User: The target is a helix-turn-helix transcriptional regulator from Mucilaginibacter: MANHKKAEFAATDQDLSMVAKALSHPARIAIMRILAQHKHFTCGEIVEILPLAQPTVSHHLKELMDARLITVAIDGKKSLYDVNWPTWNRYTAQFENMLSAINNAEQKVG

The starting binder is a nanobody: QVQLVESGGGVVQAGGSLRLSCAASGSNIFPLTLAWYRQAPGNVRRLVAAIDLVIGKTNYEDSVRGRFTISRDNAENTVSLQMNSLKPEDTAIYYCNVETLNLSRGKKENSWGQGTQVTVSS

The two are predicted to dock like this:
């Protein structure tokens, strides 16, 4: 049911909605800030940084991966997480365009 | 290797204010906690205030709560301690301490500043 309604909207609105949902938890915002500061974090390093148990961190990493905001690479037994910069840059450009359009409409309505 | 730059100490009258600053830098480190400690003559060094640099949680010694405020400038990775309503018993050497995760070694490490004198005259 929700998927049928979602498909009736513009692709850019669907992308922005997916990103907003992925970032709707403060832990996921914090993880994005952590990953932006250095490359190739392991889940264990993120657990050392955040006051969260490993299963909780793993859950949040999965949510961010599903939204394509981060990538994972396998190095032996360890998973290395990084920001998906191409996708992040595309999403922030789309978000800036939406905000500009809304701000411009304010001036015209006034 | 973490480098710490402290500033802001001095002499002030009771009831006055001072602002201490600490900046941490280094390669391949992830800062976790920045704290201010103080040591009066003949006493041990003890915690005054701390801030978690990731989630922003603060902690204060009871005797300074409500008078001192620890805060972070996220853009500069600088932490300040605003000290208001100063008392003679606040006289001490104040030390910046930063706990970091060393990304090359995979270990948490602590680094200390050289200290700055705060003197509160009555």
């Amino acid at each position: 049911m929700a998927n049928h309604k979602k498909a009736e909207f513009a692709a850019t609105d669907q992308d922005l909605s997916m990103v907003a949902k992925a970032l709707s938890h403060p832990a996921r915002i914090a993880i994005m800030r952590i990953l932006a500061q250095h490359k190739h974090f392991t889940c264990g390093e993120i657990v050392e940084i955040l006051p969260l148990a490993q299963p909780t961190v793993s859950h949040h990493l999965k949510e961010l991966m599903d939204a394509r905001l981060i990538t994972v690479a396998i190095d032996g037994k360890k998973s290395l997480y990084d920001v998906n910069w191409p996708t992040w840059n595309r999403y922030t450009a789309q978000f800036e365009n939406m905000l500009s359009a809304i701000n411009n409409a304010e001036q015209k309505v006034g | 290797q973490v480098q710490l730059v402290e500033s802001g100490g001095g002499v002030v009258q009771a009831g006055g204010s001072l602002r201490l600053s600490c900046a941490a830098s280094g390669s391949n480190i992830f800062p976790l906690t920045l704290a201010w400690y103080r040591q009066a003559p003949g006493n041990v060094r003890r915690l005054v205030a701390a801030i978690d640099l990731v989630i922003g949680k603060t902690n204060y010694e009871d005797s300074v709560r409500g008078r001192f405020t620890i805060s972070r400038d996220n853009a500069e990775n600088t932490v300040s301690l605003q000290m208001n309503s100063l008392k003679p018993e606040d006289t001490a050497i104040y030390y910046c301490n930063v706990e970091t995760l060393n990304l090359s070694r995979g270990k948490k490490e602590n680094s200390w500043g050289q200290g700055t004198q705060v003197t509160v005259s009555s």

Which site are we looking at?

Expert: With each chain numbered sequentially, rather than by an antibody scheme, it comprises target residues A30, R33, I34, Q37, E45, E48 and I49 in helices, and H38, F41, L50 and P51 in loops. All structures and binding changes here are computed, not measured in a lab. The starting nanobody, our initial lead, has no reliably predicted binding mode.

User: What does I29Q+F30L do to the interaction?

Expert: It is predicted to loosen it. These CDR1 mutations add polarity and remove an aromatic ring, but neither design docks convincingly, so contacts cannot explain the loss.

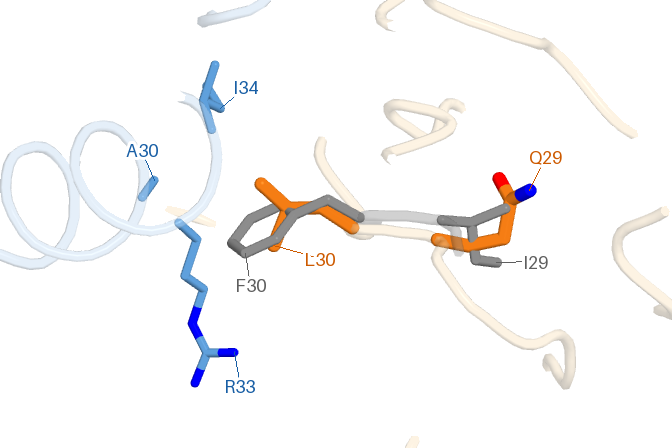
I29Q+F30L near target A30, R33 and I34, with the old binder overlaid on the new pose; old side chains are gray, new ones orange and target residues blue. Dashes in these pictures mark polar contacts in a single prediction; the description keeps to bonds found in a majority of the models.

User: Does I29L+L103A bind more tightly or more loosely than the current lead?

Expert: More loosely, by prediction. It reshapes a CDR1 side chain and trims one in CDR3, and the binder's placement remains uncertain.

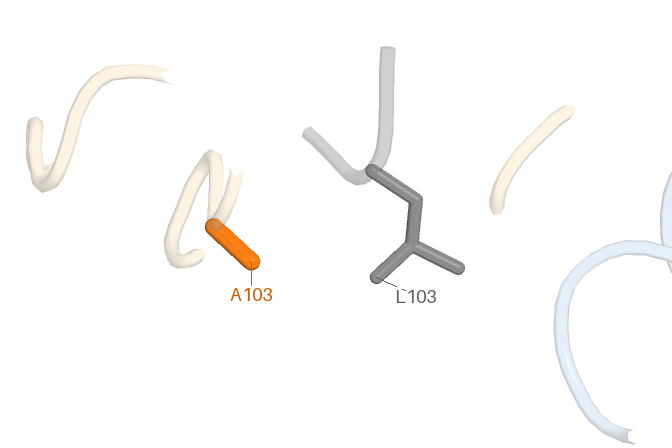
L103A, with the old binder overlaid on the new pose and no target residue close enough to draw.

User: What's the verdict on T100I+L103F?

Expert: Unfavourable, with weaker predicted binding. Making CDR3 bulkier and more hydrophobic in this way yields no dependable pose.

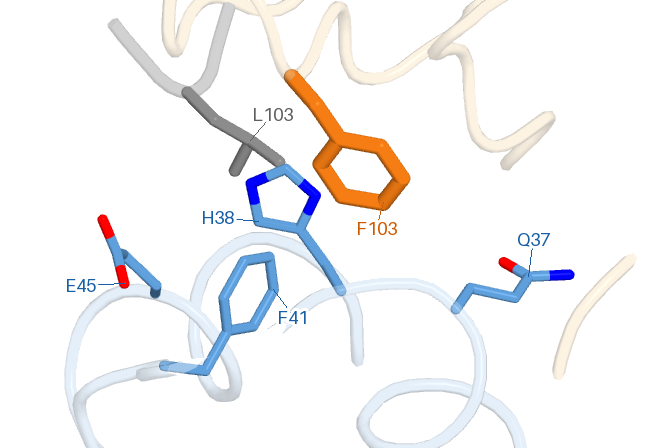
L103F beside target Q37, H38, F41 and E45.

User: Should L103F alone go into affinity maturation?

Expert: Not on this background, where it is expected to undermine binding. The ring alone does not settle the nanobody on the target, and the starting sequence remains the lead.

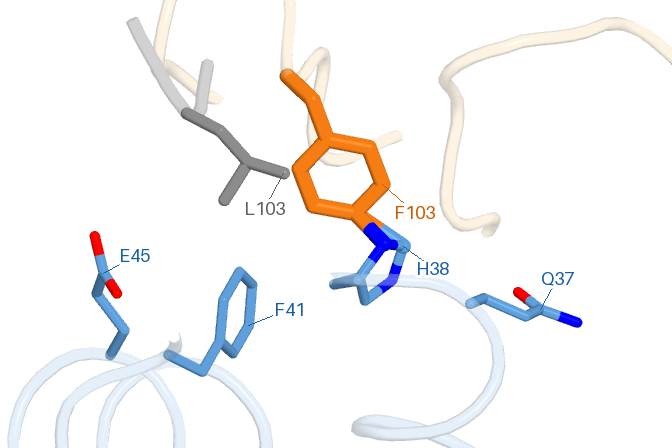
L103F with target Q37, H38, F41 and E45.

User: In what direction, if any, does L32I+G56L+K108R move binding?

Expert: Upward in the prediction, and this candidate becomes the current lead. A credible pose appears. Binder I32 in CDR1 grazes target E48 and I49, L56 in CDR2 rests against target R33, and R108 in CDR3 hydrogen-bonds to the backbone of target E48. Leucine offers a packing surface that glycine lacks, and arginine has more hydrogen-bond donors than lysine, but the three mutations' contributions cannot be separated.

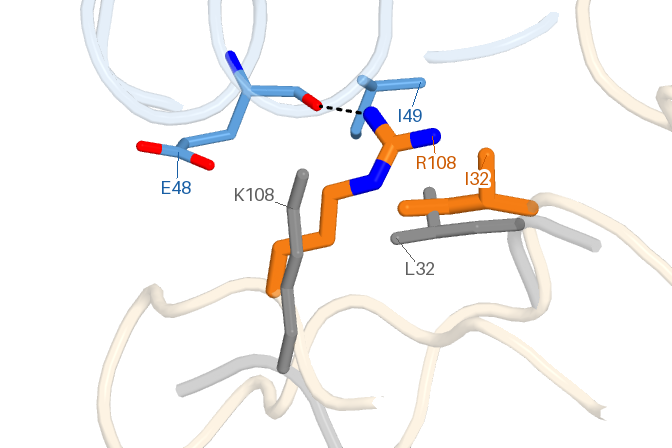
K108R and L32I beside target E48 and I49.

User: Is I55L a stronger binder, a weaker binder or no change?

Expert: A stronger binder, as modelled, so it carries forward. Both side chains at this CDR2 position lie against target P51. The partner is unchanged, but leucine, branching farther from the backbone, may fit the proline ring better.

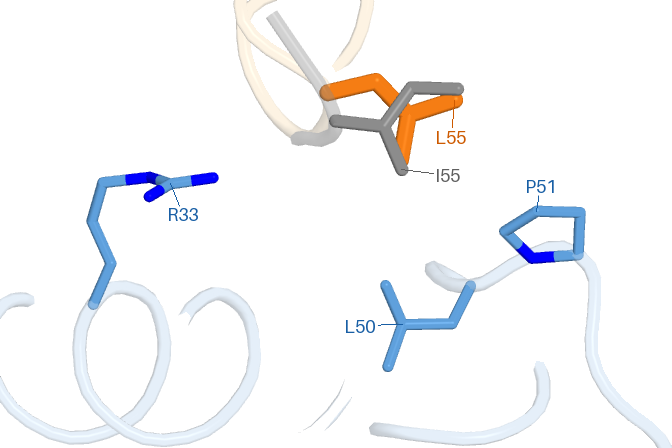
I55L among target R33, L50 and P51.

User: How does F30Y+V54Y+L103V affect the interaction?

Expert: It loosens it greatly in the prediction, and the pose becomes unreliable. In the current lead, binder F30 nestles against target I34, Q37, F41 and I49. Binder V54 touches target I49 while its backbone hydrogen-bonds to R33, and binder L103 meets target H38 and F41. The tyrosines may crowd this largely hydrophobic patch, or valine may fall short.

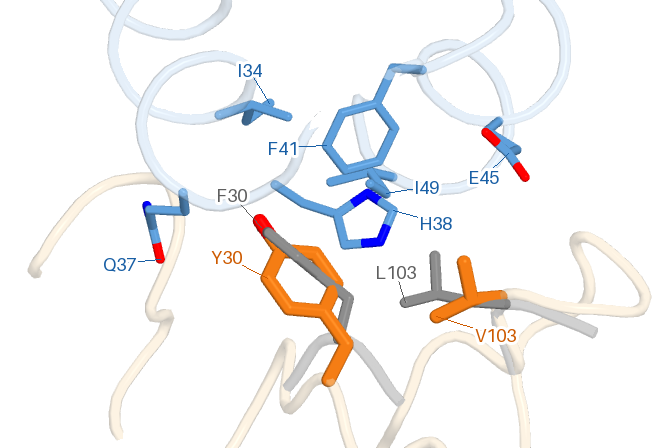
F30Y and L103V overlaid on the earlier pose, with target I34, Q37, H38, F41, E45 and I49.

User: Is L55T tighter or looser than the current lead?

Expert: Far looser, as computed. Leucine's contact with target P51 gives way to no trustworthy pose at all. Threonine is smaller and polar, so with leucine beating isoleucine, this spot seems to want a sizeable hydrophobic side chain of a particular shape.

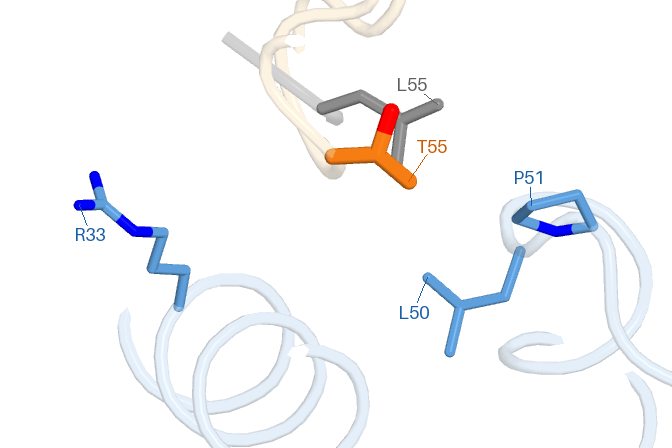
L55T among target R33, L50 and P51.

User: How do you judge K57T+L103F+G106S?

Expert: Favourably: predicted binding improves, and all three enter the current lead. Binder S106 packs against target E45 and hydrogen-bonds to it, where glycine only brushed E45 and E48. F103 keeps leucine's partners, target H38 and F41, which could suit an aromatic ring. Binder position 57 has no lasting contact either way. Elsewhere, binder I32 now sits firmly on target I49, and V54 reaches target I34.

The serine bond is a plausible contributor, though it is not isolated. L103F fared worse in the starting sequence, so a mutation that loses alone can still belong to a better design.

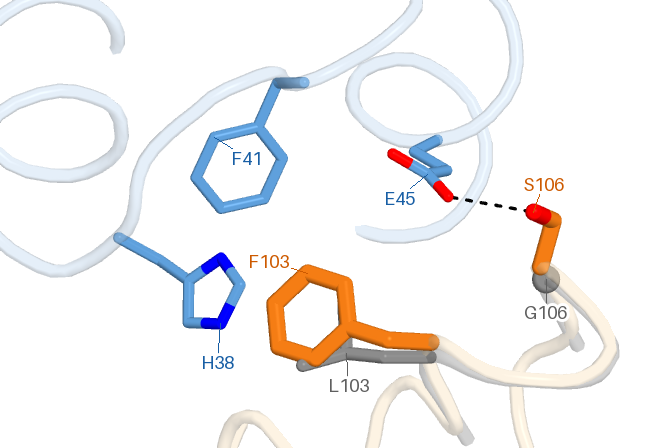
L103F and G106S with target H38, F41 and E45.

User: Does I32V+V54Y+S106Y belong in a maturation round?

Expert: No; it is predicted to undermine binding badly, leaving no clear pose. Valine shortens the binder's reach toward target I49. One tyrosine replaces the compact V54 lying against target I34, I49 and L50, and the other replaces the serine bonded to target E45. Both candidates with V54Y fare poorly, which suggests limited room without proving it.

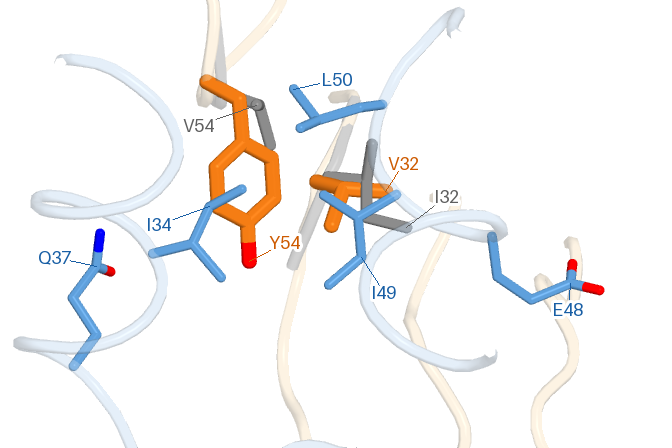
V54Y and I32V overlaid on the earlier pose, with target I34, Q37, E48, I49 and L50.

User: Which way does E99T move binding?

Expert: Predicted binding stays about where it is, and the current lead keeps E99. Neither residue at this CDR3 position engages the target consistently. Binder V54 loses its contact with target L50, apparently at little cost.

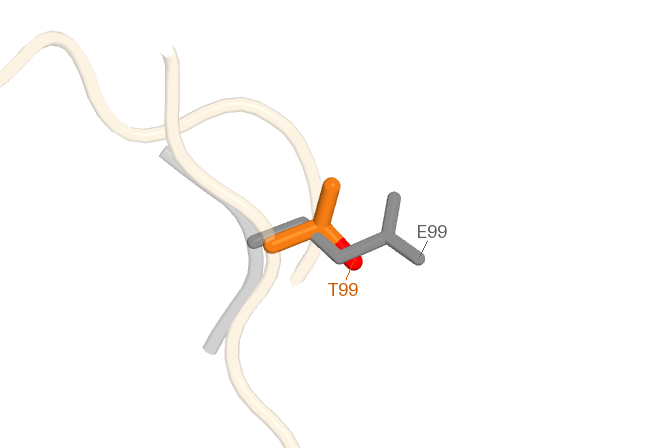
E99T, with no target residue close enough to draw.

User: Where does S106N+R108K fall: stronger, weaker or unchanged?

Expert: Much weaker, by prediction. Binder N106 only skims target G44, E45 and E48, losing serine's hydrogen bond. K108 still bonds to the backbone of target E48, but lacks the packing on E48 and the additional bond that R108 made through its own backbone. Binder L101 also slips off E48. Keeping polarity and charge seems insufficient when the geometry changes.

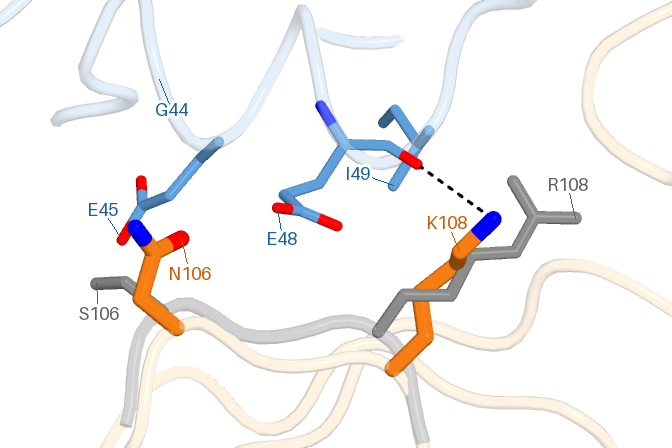
S106N and R108K with target G44, E45, E48 and I49.

User: What happens to the interaction with S106V?

Expert: It is predicted to loosen sharply, with no dependable pose. Valine cannot replace serine's hydrogen bond to target E45. Since earlier leads docked with glycine here, the missing hydroxyl may be only part of the cost: a branched, greasy group probably fits poorly beside the carboxylate.

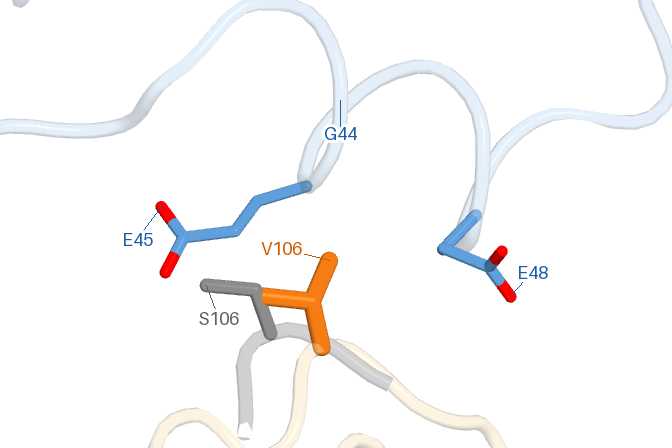
S106V beside target G44, E45 and E48.

User: Does L55I+L56F+R108M hold on more tightly or more loosely?

Expert: Much more loosely in the model, which cannot place it reliably. It restores the less favoured isoleucine at target P51, puts a larger ring where leucine met target R33, and removes the charged group that can bond to the backbone of target E48. Any of these could contribute.

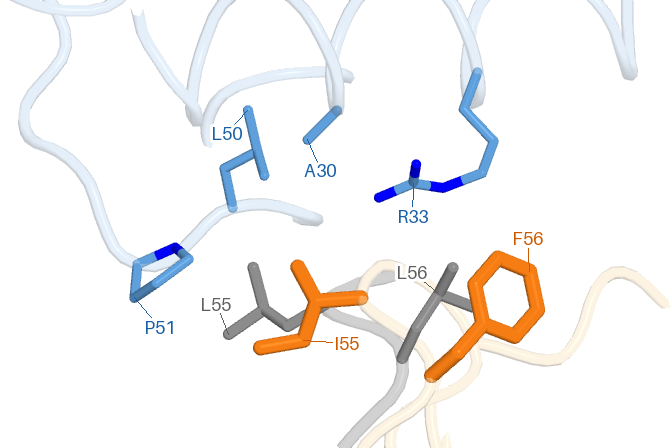
L55I and L56F overlaid on the earlier pose, with target A30, R33, L50 and P51.

User: And the verdict on L101G+F103N+S106G?

Expert: Very unfavourable, with much weaker predicted binding and an uncertain pose. Binder L101 spans target F41, E45, E48 and I49, F103 covers target H38 and F41, and S106 bonds to target E45. These mutations strip away much of that surface, and two glycines may also make CDR3 floppier.

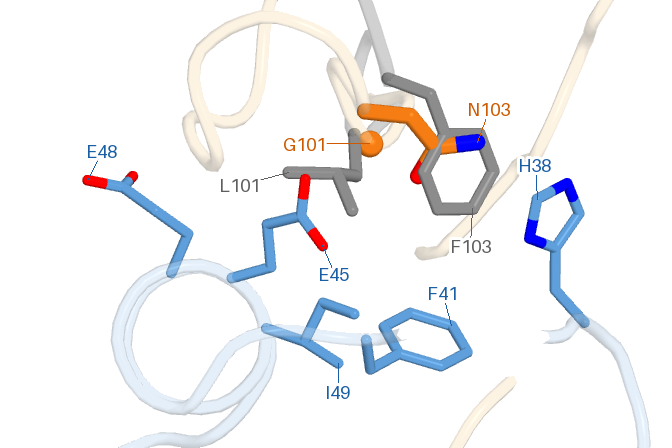
F103N and L101G overlaid on the earlier pose, with target H38, F41, E45, E48 and I49.

User: Is F30P+L55A+L56K worth taking into maturation?

Expert: No; predicted binding falls steeply and the docking becomes doubtful. Proline removes the ring lying against target I34, Q37, F41 and I49, alanine offers target P51 little surface, and lysine brings a like charge toward target R33. Each is a plausible cause.

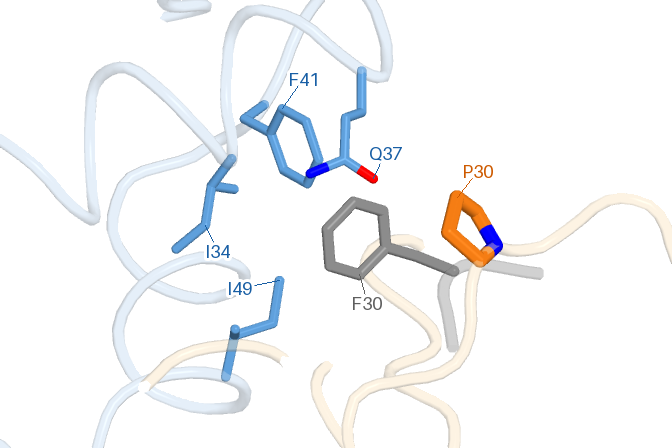
F30P overlaid on the earlier pose, with target I34, Q37, F41 and I49.

User: Does I32F+R108Q move binding up or down?

Expert: Far down, as computed, with no settled pose. Phenylalanine may be too bulky where isoleucine meets target I49. Glutamine can hydrogen-bond, but lacks arginine's reach and positive charge near target E48.

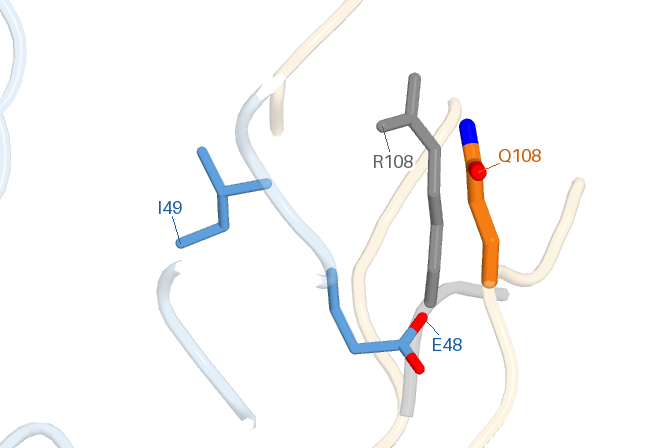
R108Q overlaid on the earlier pose, with target E48 and I49.

User: Which bin does D52N+N110E go in: stronger, weaker or no change?

Expert: Stronger, by prediction, so it becomes the current lead. Neither binder position 52 in CDR2 nor 110 in CDR3 touches the target steadily, before or after, and binder V54 loses its contact with target L50. The contacts do not explain this gain.

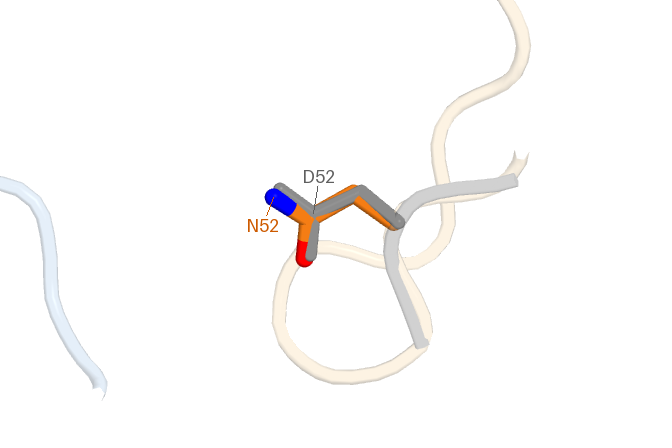
D52N, with no target residue close enough to draw.

User: Which design is best overall?

Expert: That one, carrying L32I+D52N+I55L+G56L+K57T+L103F+G106S+K108R+N110E. Its predicted binding is far better than the start's, although confidence in the interface is only moderate.

Its sequence is: QVQLVESGGGVVQAGGSLRLSCAASGSNIFPITLAWYRQAPGNVRRLVAAINLVLLTTNYEDSVRGRFTISRDNAENTVSLQMNSLKPEDTAIYYCNVETLNFSRSKREESWGQGTQVTVSS

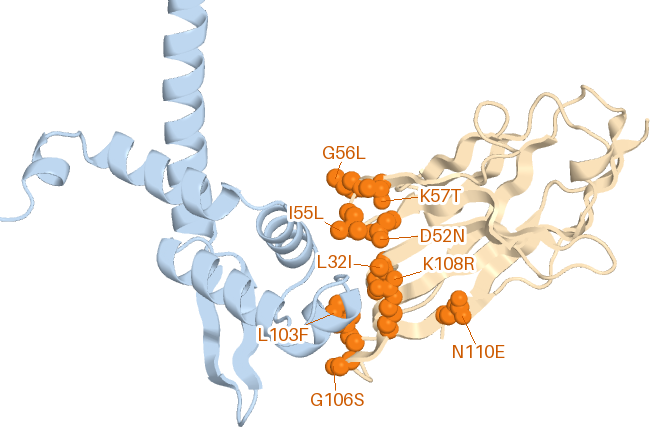
The final complex, with the target pale blue, the binder pale orange and side chains that differ from the start as orange spheres.

User: So what does this target want from a binder?

Expert: The predictions favour hydrophobic coverage with precisely placed hydrogen bonds beside it. On the binder, F30 covers target I34, Q37, F41 and I49, with the aliphatic I32 also on I49. In CDR2, a compact V54 meets target I34 and I49 and bonds through its backbone to R33, while leucines at 55 and 56 lie on target P51 and R33.

In CDR3, L101 packs against target E45, E48 and I49, and the aromatic F103 against target H38 and F41. A small hydroxyl at binder 106 suits target E45, and arginine at 108 bonds to the backbones of target E48 and I49.

The clearest things to avoid are threonine at binder 55 and valine at 106, each predicted to be very costly alone. Enlarging binder 32 or 54, shrinking 30 or 101, and replacing R108 also look risky, though that evidence comes only from combined mutations.